# Edits to a nanobody designed against an Owenweeksia hongkongensis protein

Target, a putative transcriptional regulator from Owenweeksia hongkongensis: MVRTGKIKALREQNEMTQEVLADFLNVSQPTYARMESGRQKLRVEQLFLLAHVFRVKPIELIDLSNVL

Starting nanobody (VHH) binder, numbered sequentially along the chain: QVQLQESGGGLVQPGGSLRLSCAASGDIFEIIRAGWYRQAPGHQRELVAVKPDDRVSLYTESVKGRFTISRDNARKMVYLQMNSLKPEDTAVYYCNALVRLLGSPEGERYKYWGQGTQVTVSS

Co-folded model of the target and the binder:
């Protein structure tokens, strides 16, 4: 559902740490690491916040292949 | 093409202040997101502050409450006000911008880096 590999790539391309994004999402860094690796689900609100920071459309972070 | 040029770096005593400026030039329609990064000798470059729009700013923990990112969209300027400077703030500071170019499709985004300005906080 969520393209966690794209989220990781965007963070690395923008040279941001997991700590900065965790703080922005108001979660711990270990929690962010689990979300970015796909071991914990992102909430919809968190997805929109990440898309906003990266200045991409939220749809770019979503894989719809299983829904269609 | 777009060029980013930083200015305002220098030598300052602990507790002092500096204001960095970044002038963006070239065929720019809009600065989408602005940021400041820094790199100290022997360290990876790190995010200091990012401003995705006029209302939102994010900061690395070590600079919260001391640094303020701002921008003037009409003049294509990005700023970093640095207060209460500490020796650990010593680094080369780089401006970064995500830009929409004049004449390009609305969805196209281009990222540019400045050449950097040295900030040295004497101990």
């Amino acid at each position: 559902m969520v393209r966690t590999g794209k989220i990781k790539a965007l963070r690395e391309q923008n040279e941001m740490t997991q700590e900065v994004l965790a703080d922005f999402l108001n979660v711990s860094q270990p929690t962010y690491a689990r979300m970015e690796s796909g071991r914990q689900k992102l909430r919809v609100e968190q997805l929109f916040l990440l898309a906003h920071v990266f200045r991409v459309k939220p749809i770019e972070l979503i894989d719809l292949s299983n829904v269609l | 093409q777009v060029q980013l040029q930083e200015s305002g770096g220098g030598l300052v005593q602990p507790g002092g202040s500096l204001r960095l400026s970044c002038a963006a030039s070239g065929d720019i329609f809009e600065i989408i997101r602005a940021g400041w990064y820094r790199q100290a000798p022997g360290h990876q470059r790190e995010l200091v502050a990012v401003k995705p729009d006029d209302r939102v700013s994010l900061y690395t923990e070590s600079v919260k409450g001391r640094f303020t990112i701002s921008r003037d969209n009409a003049r294509k300027m990005v700023y970093l006000q640095m207060n209460s400077l500490k020796p650990e703030d010593t680094a080369v500071y780089y401006c970064n911008a995500l830009v929409r170019l004049l004449g390009s499709p609305e969805g196209e985004r281009y990222k540019y880096w400045g050449q950097g300005t040295q900030v040295t906080v004497s101990s």

Every structure and binding outcome described here is a computational prediction, not a measurement.

1. The first design changes binder arginine 33 to tyrosine, proline 52 to arginine and leucine 98 to methionine. Arg33, in CDR1, hydrogen-bonds to target Asn14 and the backbone of target Val53 and Phe54. Pro52, in CDR2, rests on target Val53, and both join Leu98 of CDR3 against target Arg55. The variant is predicted to lose much of its affinity, and the start remains the running best. No reliable pose emerges. Tyrosine probably cannot reproduce arginine's several hydrogen bonds, and a new positive charge beside target Arg55 may add repulsion.

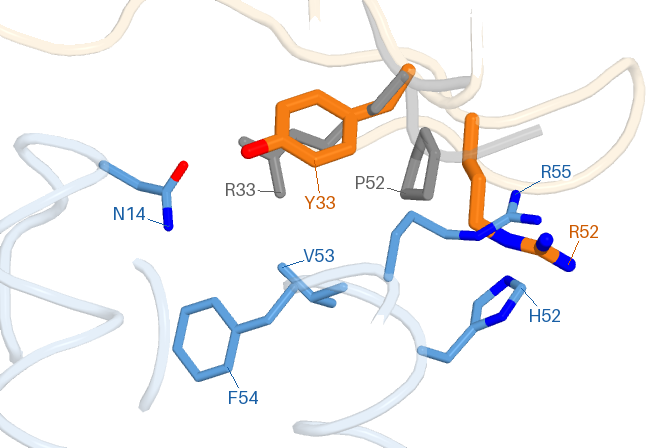
Proline 52 to arginine and arginine 33 to tyrosine, overlaid on the earlier pose near target Asn14, Val53 and Arg55, with old side chains gray, new ones orange and target residues blue. Here and below, any dashes link polar atoms that lie close in one sampled model; the description keeps to bonds found in a majority of the models.

2. Binder proline 52 goes to phenylalanine and aspartate 53 to asparagine. Pro52 touches target Val53 and Arg55, while Asp53 lies against target His52 and hydrogen-bonds to it. The variant is predicted to bind much worse and is set aside. The model cannot place it with confidence. The ring may be too bulky, or the neutral amide a poorer partner for histidine.

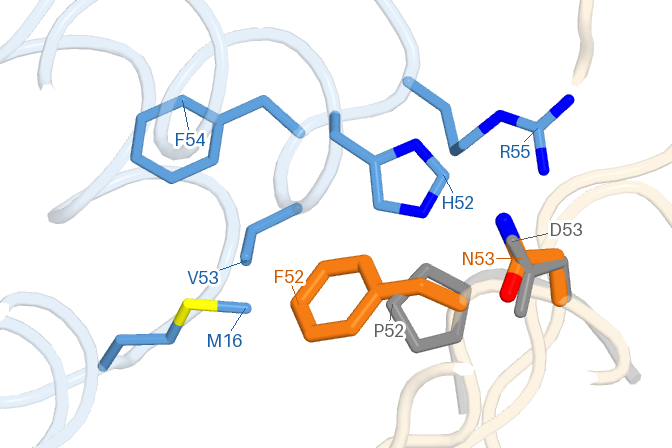
Proline 52 to phenylalanine and aspartate 53 to asparagine, overlaid on the earlier pose near target His52, Val53 and Arg55.

3. Two CDR2 edits take proline 52 to valine and valine 56 to isoleucine. Pro52 sits on target Val53 and Arg55, and binder Val56 on target Phe24. Predicted binding is enhanced in this mutant, which becomes the running best. Val52 keeps a backbone hydrogen bond to target Arg55 and packs against target His52 and Val53, while Ile56 stays on Phe24. Slightly larger aliphatic groups may fit this surface better, although binder Arg33 loses its bond to target Phe54 and binder Val50 leaves target Met16. Neither edit can be credited alone.

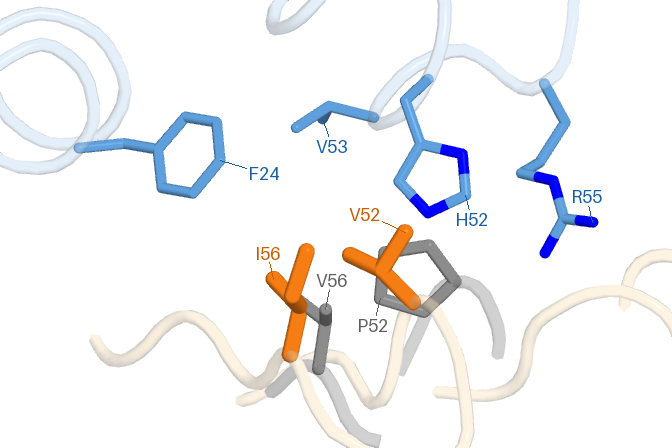
Proline 52 to valine and valine 56 to isoleucine, with target Phe24, His52, Val53 and Arg55.

4. This design changes binder isoleucine 32 to aspartate, valine 52 back to proline and lysine 111 to alanine. Ile32, in CDR1, lies against target Arg55 and bonds to it through the backbone. Val52 touches target His52, Val53 and Arg55, and Lys111, in CDR3, hydrogen-bonds to target Gln13 and Asn14. Modelled binding worsens sharply, so design 3 stands. Asp32 forms a salt bridge with Arg55, but both backbone bonds to that residue disappear, Pro52 retains only Val53, and Ala111 makes no lasting contact. The charge pair apparently cannot offset these losses.

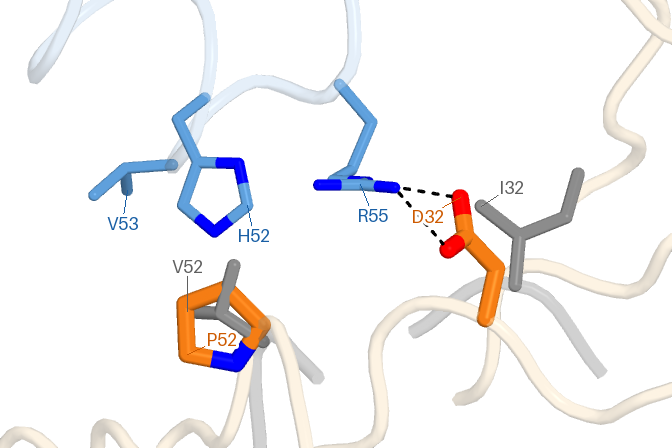
Valine 52 to proline and isoleucine 32 to aspartate, with target His52, Val53 and Arg55.

5. Binder isoleucine 32 becomes leucine, leucine 101 becomes proline and lysine 111 becomes serine. Ile32 contacts target Arg55, Lys111 bonds to target Gln13 and Asn14, and Leu101, in CDR3, has no stable target partner. The variant gains substantial predicted affinity and takes over as the running best. Leu32 keeps the same contacts, while Pro101 and Ser111 make none that persist. Framework Leu47 shifts from target Val20 to Met16, and binder Arg33 stops packing against Arg55. These contacts do not explain the gain. Leucine may fit better, or proline may stiffen the loop.

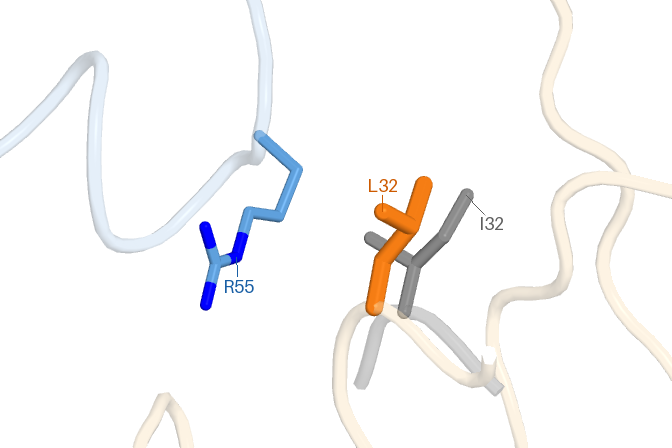
Isoleucine 32 to leucine, with target Arg55.

6. The edits are binder valine 52 to arginine and leucine 58 to isoleucine. Val52 lies beside target His52, Val53 and Arg55, and Leu58, in CDR2, covers a hydrophobic patch of target Val20, Phe24 and Val53. The variant is expected to bind far worse, leaving design 5 in place. No dependable pose is found. As in design 1, a long cation may be unwelcome near Arg55, and isoleucine's different branching may also fit the patch poorly.

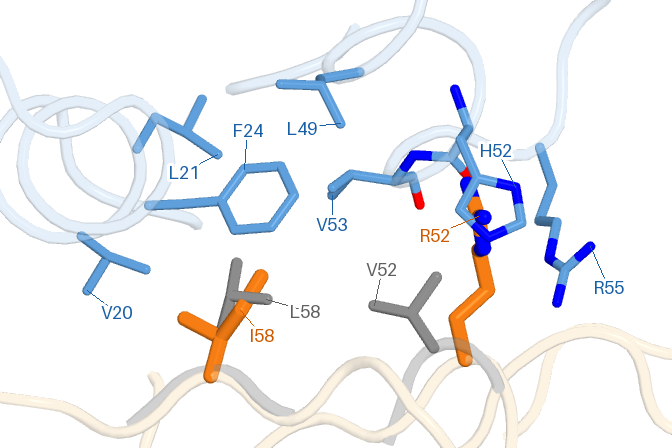
Valine 52 to arginine and leucine 58 to isoleucine, overlaid on the earlier pose near target Val20, Phe24, Val53 and Arg55.

7. Binder leucines 32 and 58 each change to valine. Leu32 rests on target Arg55, and Leu58 spans target Val20, Phe24 and Val53. Computed binding is greatly diminished, and the mutant is dropped. Val32 preserves its contacts, but Val58 reaches only Phe24, and Arg109 of CDR3 loses touch with target Val56. The shorter side chain at 58 plausibly leaves the patch underfilled.

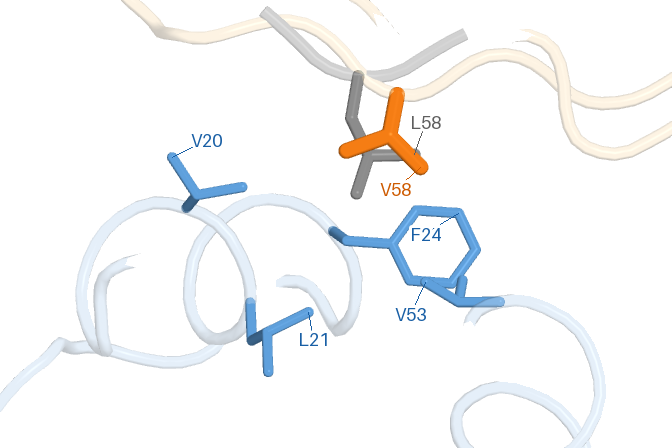
Leucine 58 to valine, with target Val20, Leu21, Phe24 and Val53.

8. This design takes binder arginine 33 to threonine, valine 52 to isoleucine and leucine 58 to methionine. Arg33 hydrogen-bonds to target Asn14 and the Val53 backbone, and Val52 and Leu58 both lean on that same valine. Predicted binding worsens greatly, and the edits are not kept. The placement is too uncertain to assign contacts. Threonine is probably too short to bridge arginine's partners, though the other edits may contribute.

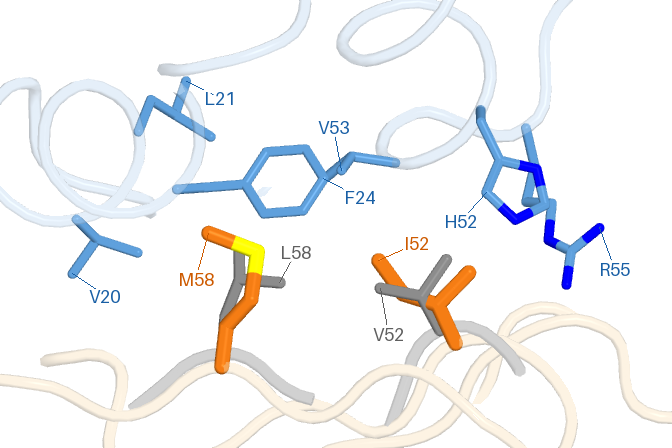
Leucine 58 to methionine and valine 52 to isoleucine, overlaid on the earlier pose near target Val20, Phe24, His52 and Val53.

9. Binder leucine 32 goes to aspartate, isoleucine 56 to proline and serine 57 to alanine. Leu32 contacts target Arg55, Ile56 contacts target Phe24, and Ser57 has no regular partner. The variant is expected to lose affinity heavily, so design 5 stays. Asp32 again gains a salt bridge to Arg55 while losing the backbone bond. Pro56 comes off Phe24, Ala57 adds no contact, and binder Val52 and Leu58 both let go of target Val53. Proline may distort CDR2 and loosen its hydrophobic packing.

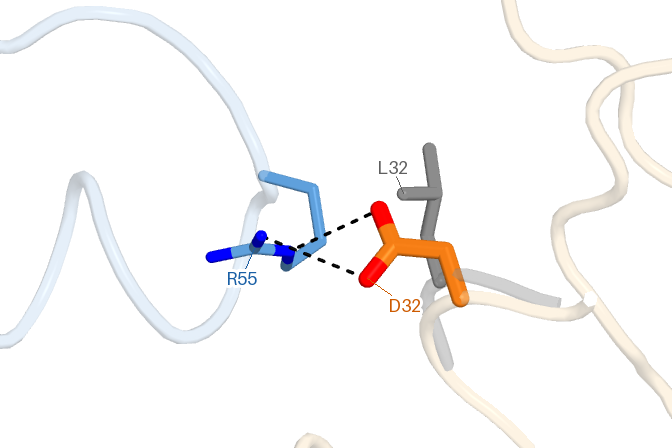
Leucine 32 to aspartate, with target Arg55.

10. Three binder positions return to their starting residues: leucine 32 to isoleucine, valine 52 to proline and proline 101 to leucine. Leu32 and Val52 both make backbone bonds to target Arg55, while Pro101 has no stable contact. The variant is predicted to bind worse and is not adopted. Ile32 still touches Arg55 but lacks the bond, Pro52 matches valine's contacts, and Leu101 stays free. Binder Leu47 leaves target Met16, though binder Arg33 regains its bond to target Phe54. The three replaced residues appear to help as a group, with individual shares unresolved.

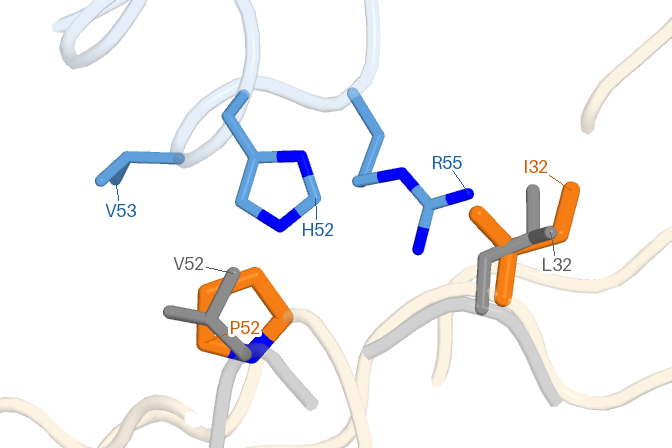
Valine 52 to proline and leucine 32 to isoleucine, with target His52, Val53 and Arg55.

11. The edits are binder arginine 33 to lysine, isoleucine 56 to serine and leucine 58 to alanine. Arg33 links target Asn14 and Val53, while the other two cover the patch around target Phe24. Predicted binding is strongly diminished, and the mutant is discarded. Lys33 bonds only to Asn14, Ser56 merely grazes target Phe24 and His52, and Ala58 retains only Phe24. Binder Leu47 and Val50 pick up contacts nearby, but these seem insufficient to replace the lost hydrophobic bulk and arginine's second bond.

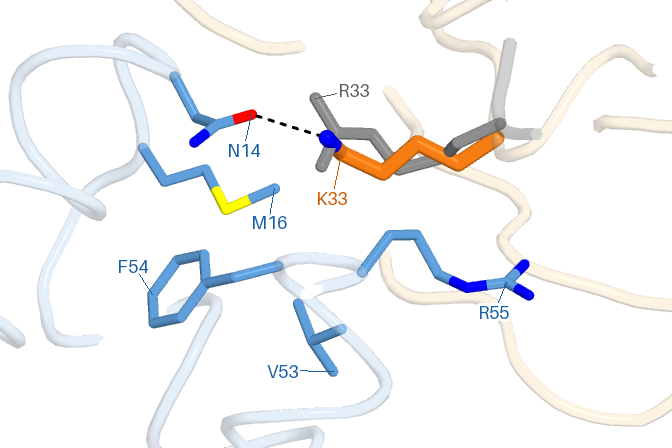
Arginine 33 to lysine, with target Asn14, Met16, Val53, Phe54 and Arg55.

12. Binder arginine 33 becomes glutamine and tyrosine 59 becomes tryptophan. Arg33 bonds to target Asn14 and Val53, whereas Tyr59, in CDR2, only brushes target Val20. Modelled binding worsens severely, and design 5 holds its place. The prediction yields no trustworthy pose. Glutamine can donate hydrogen bonds but may lack the necessary reach, and the larger ring at 59 could also disturb the fit.

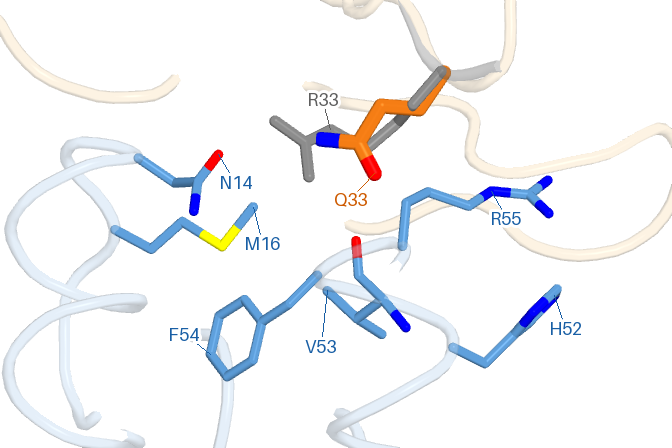
Arginine 33 to glutamine, overlaid on the earlier pose near target Asn14, Val53 and Phe54.

13. This design changes binder isoleucine 56 to tyrosine, leucine 98 to aspartate and arginine 109 to asparagine. Ile56 touches target Phe24, and Leu98 touches target Arg55. Arg109 lies against target Arg55 and Val56, bonds to the Arg55 backbone and forms a salt bridge with target Glu60. The variant suffers a large predicted loss of affinity and is not retained. Tyr56 extends across target Phe24, Leu49 and His52, but Asp98 scarcely reaches Arg55 and Asn109 has no lasting contact. Binder Leu32 also loses its backbone bond. The weakened CDR3 grip probably outweighs any benefit from tyrosine.

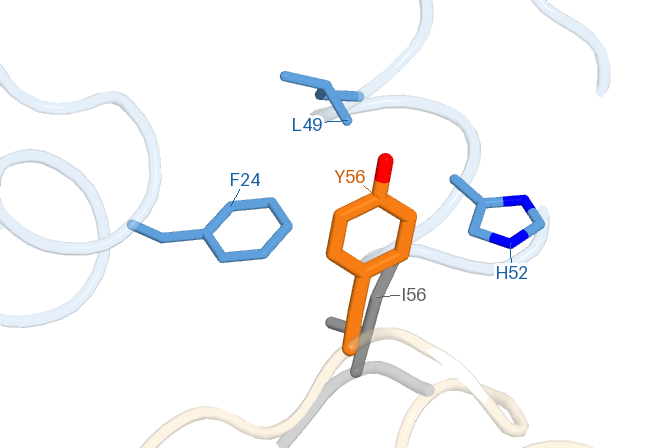
Isoleucine 56 to tyrosine, with target Phe24, Leu49 and His52.

14. Binder valine 52 goes to isoleucine and leucine 98 to phenylalanine. Val52 contacts target His52, Val53 and Arg55, and Leu98 rests on Arg55. The variant is expected to bind worse, so the running best is unchanged. Both new residues keep those contacts, and binder Arg33 again packs against Arg55, but binder Arg109 leaves target Val56. The extra bulk may crowd this region. The surviving pose suggests that Ile52 alone does not account for the result of design 8.

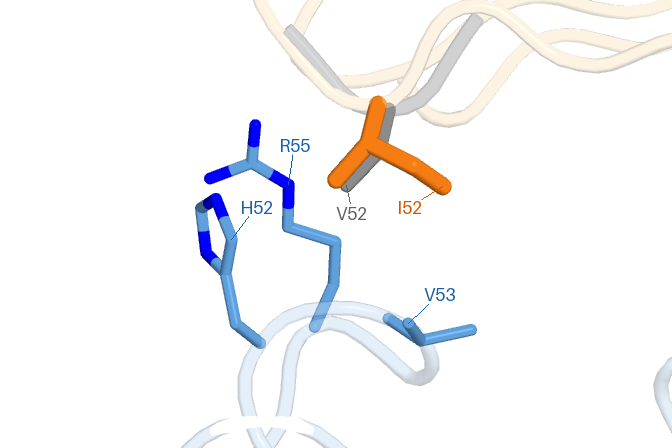
Valine 52 to isoleucine, with target His52, Val53 and Arg55.

15. The edits are binder aspartate 53 to histidine and tyrosine 59 to tryptophan. Asp53 hydrogen-bonds to target His52, and Tyr59 skims target Val20. Computed binding is much diminished, and the mutant is rejected. It settles into no convincing pose. Losing the carboxylate may matter, as in design 2, but Trp59 is shared with design 12 and is also a possible cause.

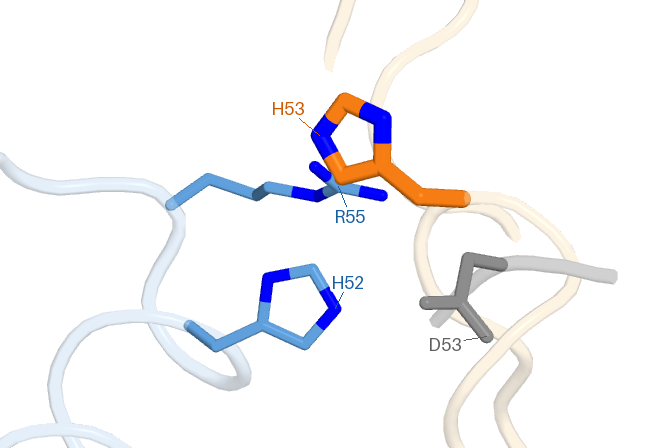
Aspartate 53 to histidine, overlaid on the earlier pose near target His52 and Arg55.

16. Binder leucine 32 becomes tyrosine, valine 52 becomes asparagine and tyrosine 59 becomes serine. Leu32 and Val52 both engage target Arg55, Val52 also meets target His52 and Val53, and Tyr59 lightly touches target Val20. Predicted binding worsens markedly, and the edits are dropped. No pose can be assigned reliably. A polar amide may suit target Val53 poorly, and a ring at 32 may crowd Arg55.

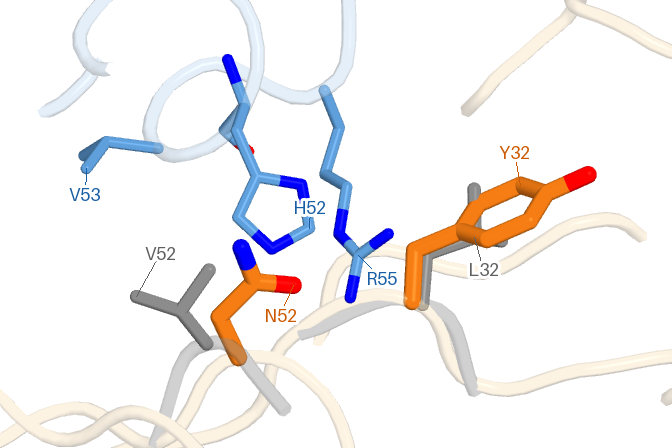
Valine 52 to asparagine and leucine 32 to tyrosine, overlaid on the earlier pose near target His52, Val53 and Arg55.

The best design overall is design 5, which carries Leu32, Val52, Ile56, Pro101 and Ser111. It is predicted to bind far better than the start, and its modelled interface is moderately confident.

Final binder: QVQLQESGGGLVQPGGSLRLSCAASGDIFEILRAGWYRQAPGHQRELVAVKVDDRISLYTESVKGRFTISRDNARKMVYLQMNSLKPEDTAVYYCNALVRPLGSPEGERYSYWGQGTQVTVSS

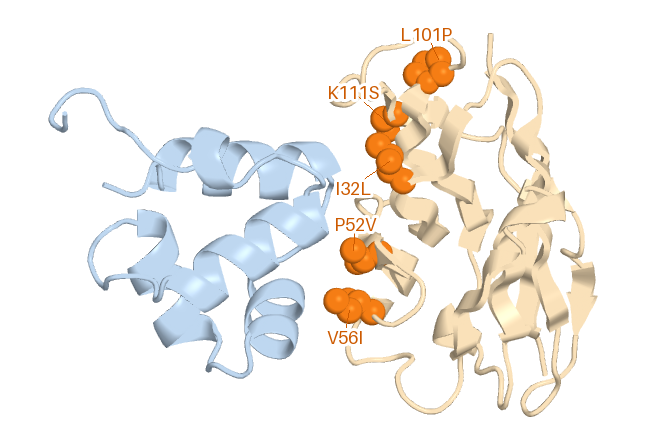
The whole final complex, with the target pale blue, the binder pale orange and side chains that differ from the start as orange spheres.

For this target, the predictions favor a closely fitting aliphatic face on CDR2: a compact valine at binder position 52 against target His52 and Val53, isoleucine at 56 on target Phe24, and leucine at 58 across target Val20, Phe24 and Val53. Around target Arg55, they favor leucines at binder positions 32 and 98, with backbone hydrogen bonds from 32 and 52. The preferred polar anchors are binder Arg33 to target Asn14 and the Val53 backbone, binder Asp53 to target His52, and binder Arg109 to target Glu60 and the Arg55 backbone. Pro101 and Ser111 belong to the favored combination without steady contacts of their own.

The framework contacts are never edited. In the final model, binder Tyr37 bonds to the target Asn14 backbone, binder Arg45 and Trp113 meet target Glu15, binder Leu47 rests on target Met16, and binder Lys64 pairs with target Asp23.

The predictions disfavor replacing binder Arg33, Asp53 or Arg109, shortening the side chains at 56 and 58, and putting bulky or polar groups at 52. Aspartate near target Arg55 also appears only in poorer designs, even when it forms a salt bridge. Because every design combines edits, these preferences are inferences and not isolated effects of single residues.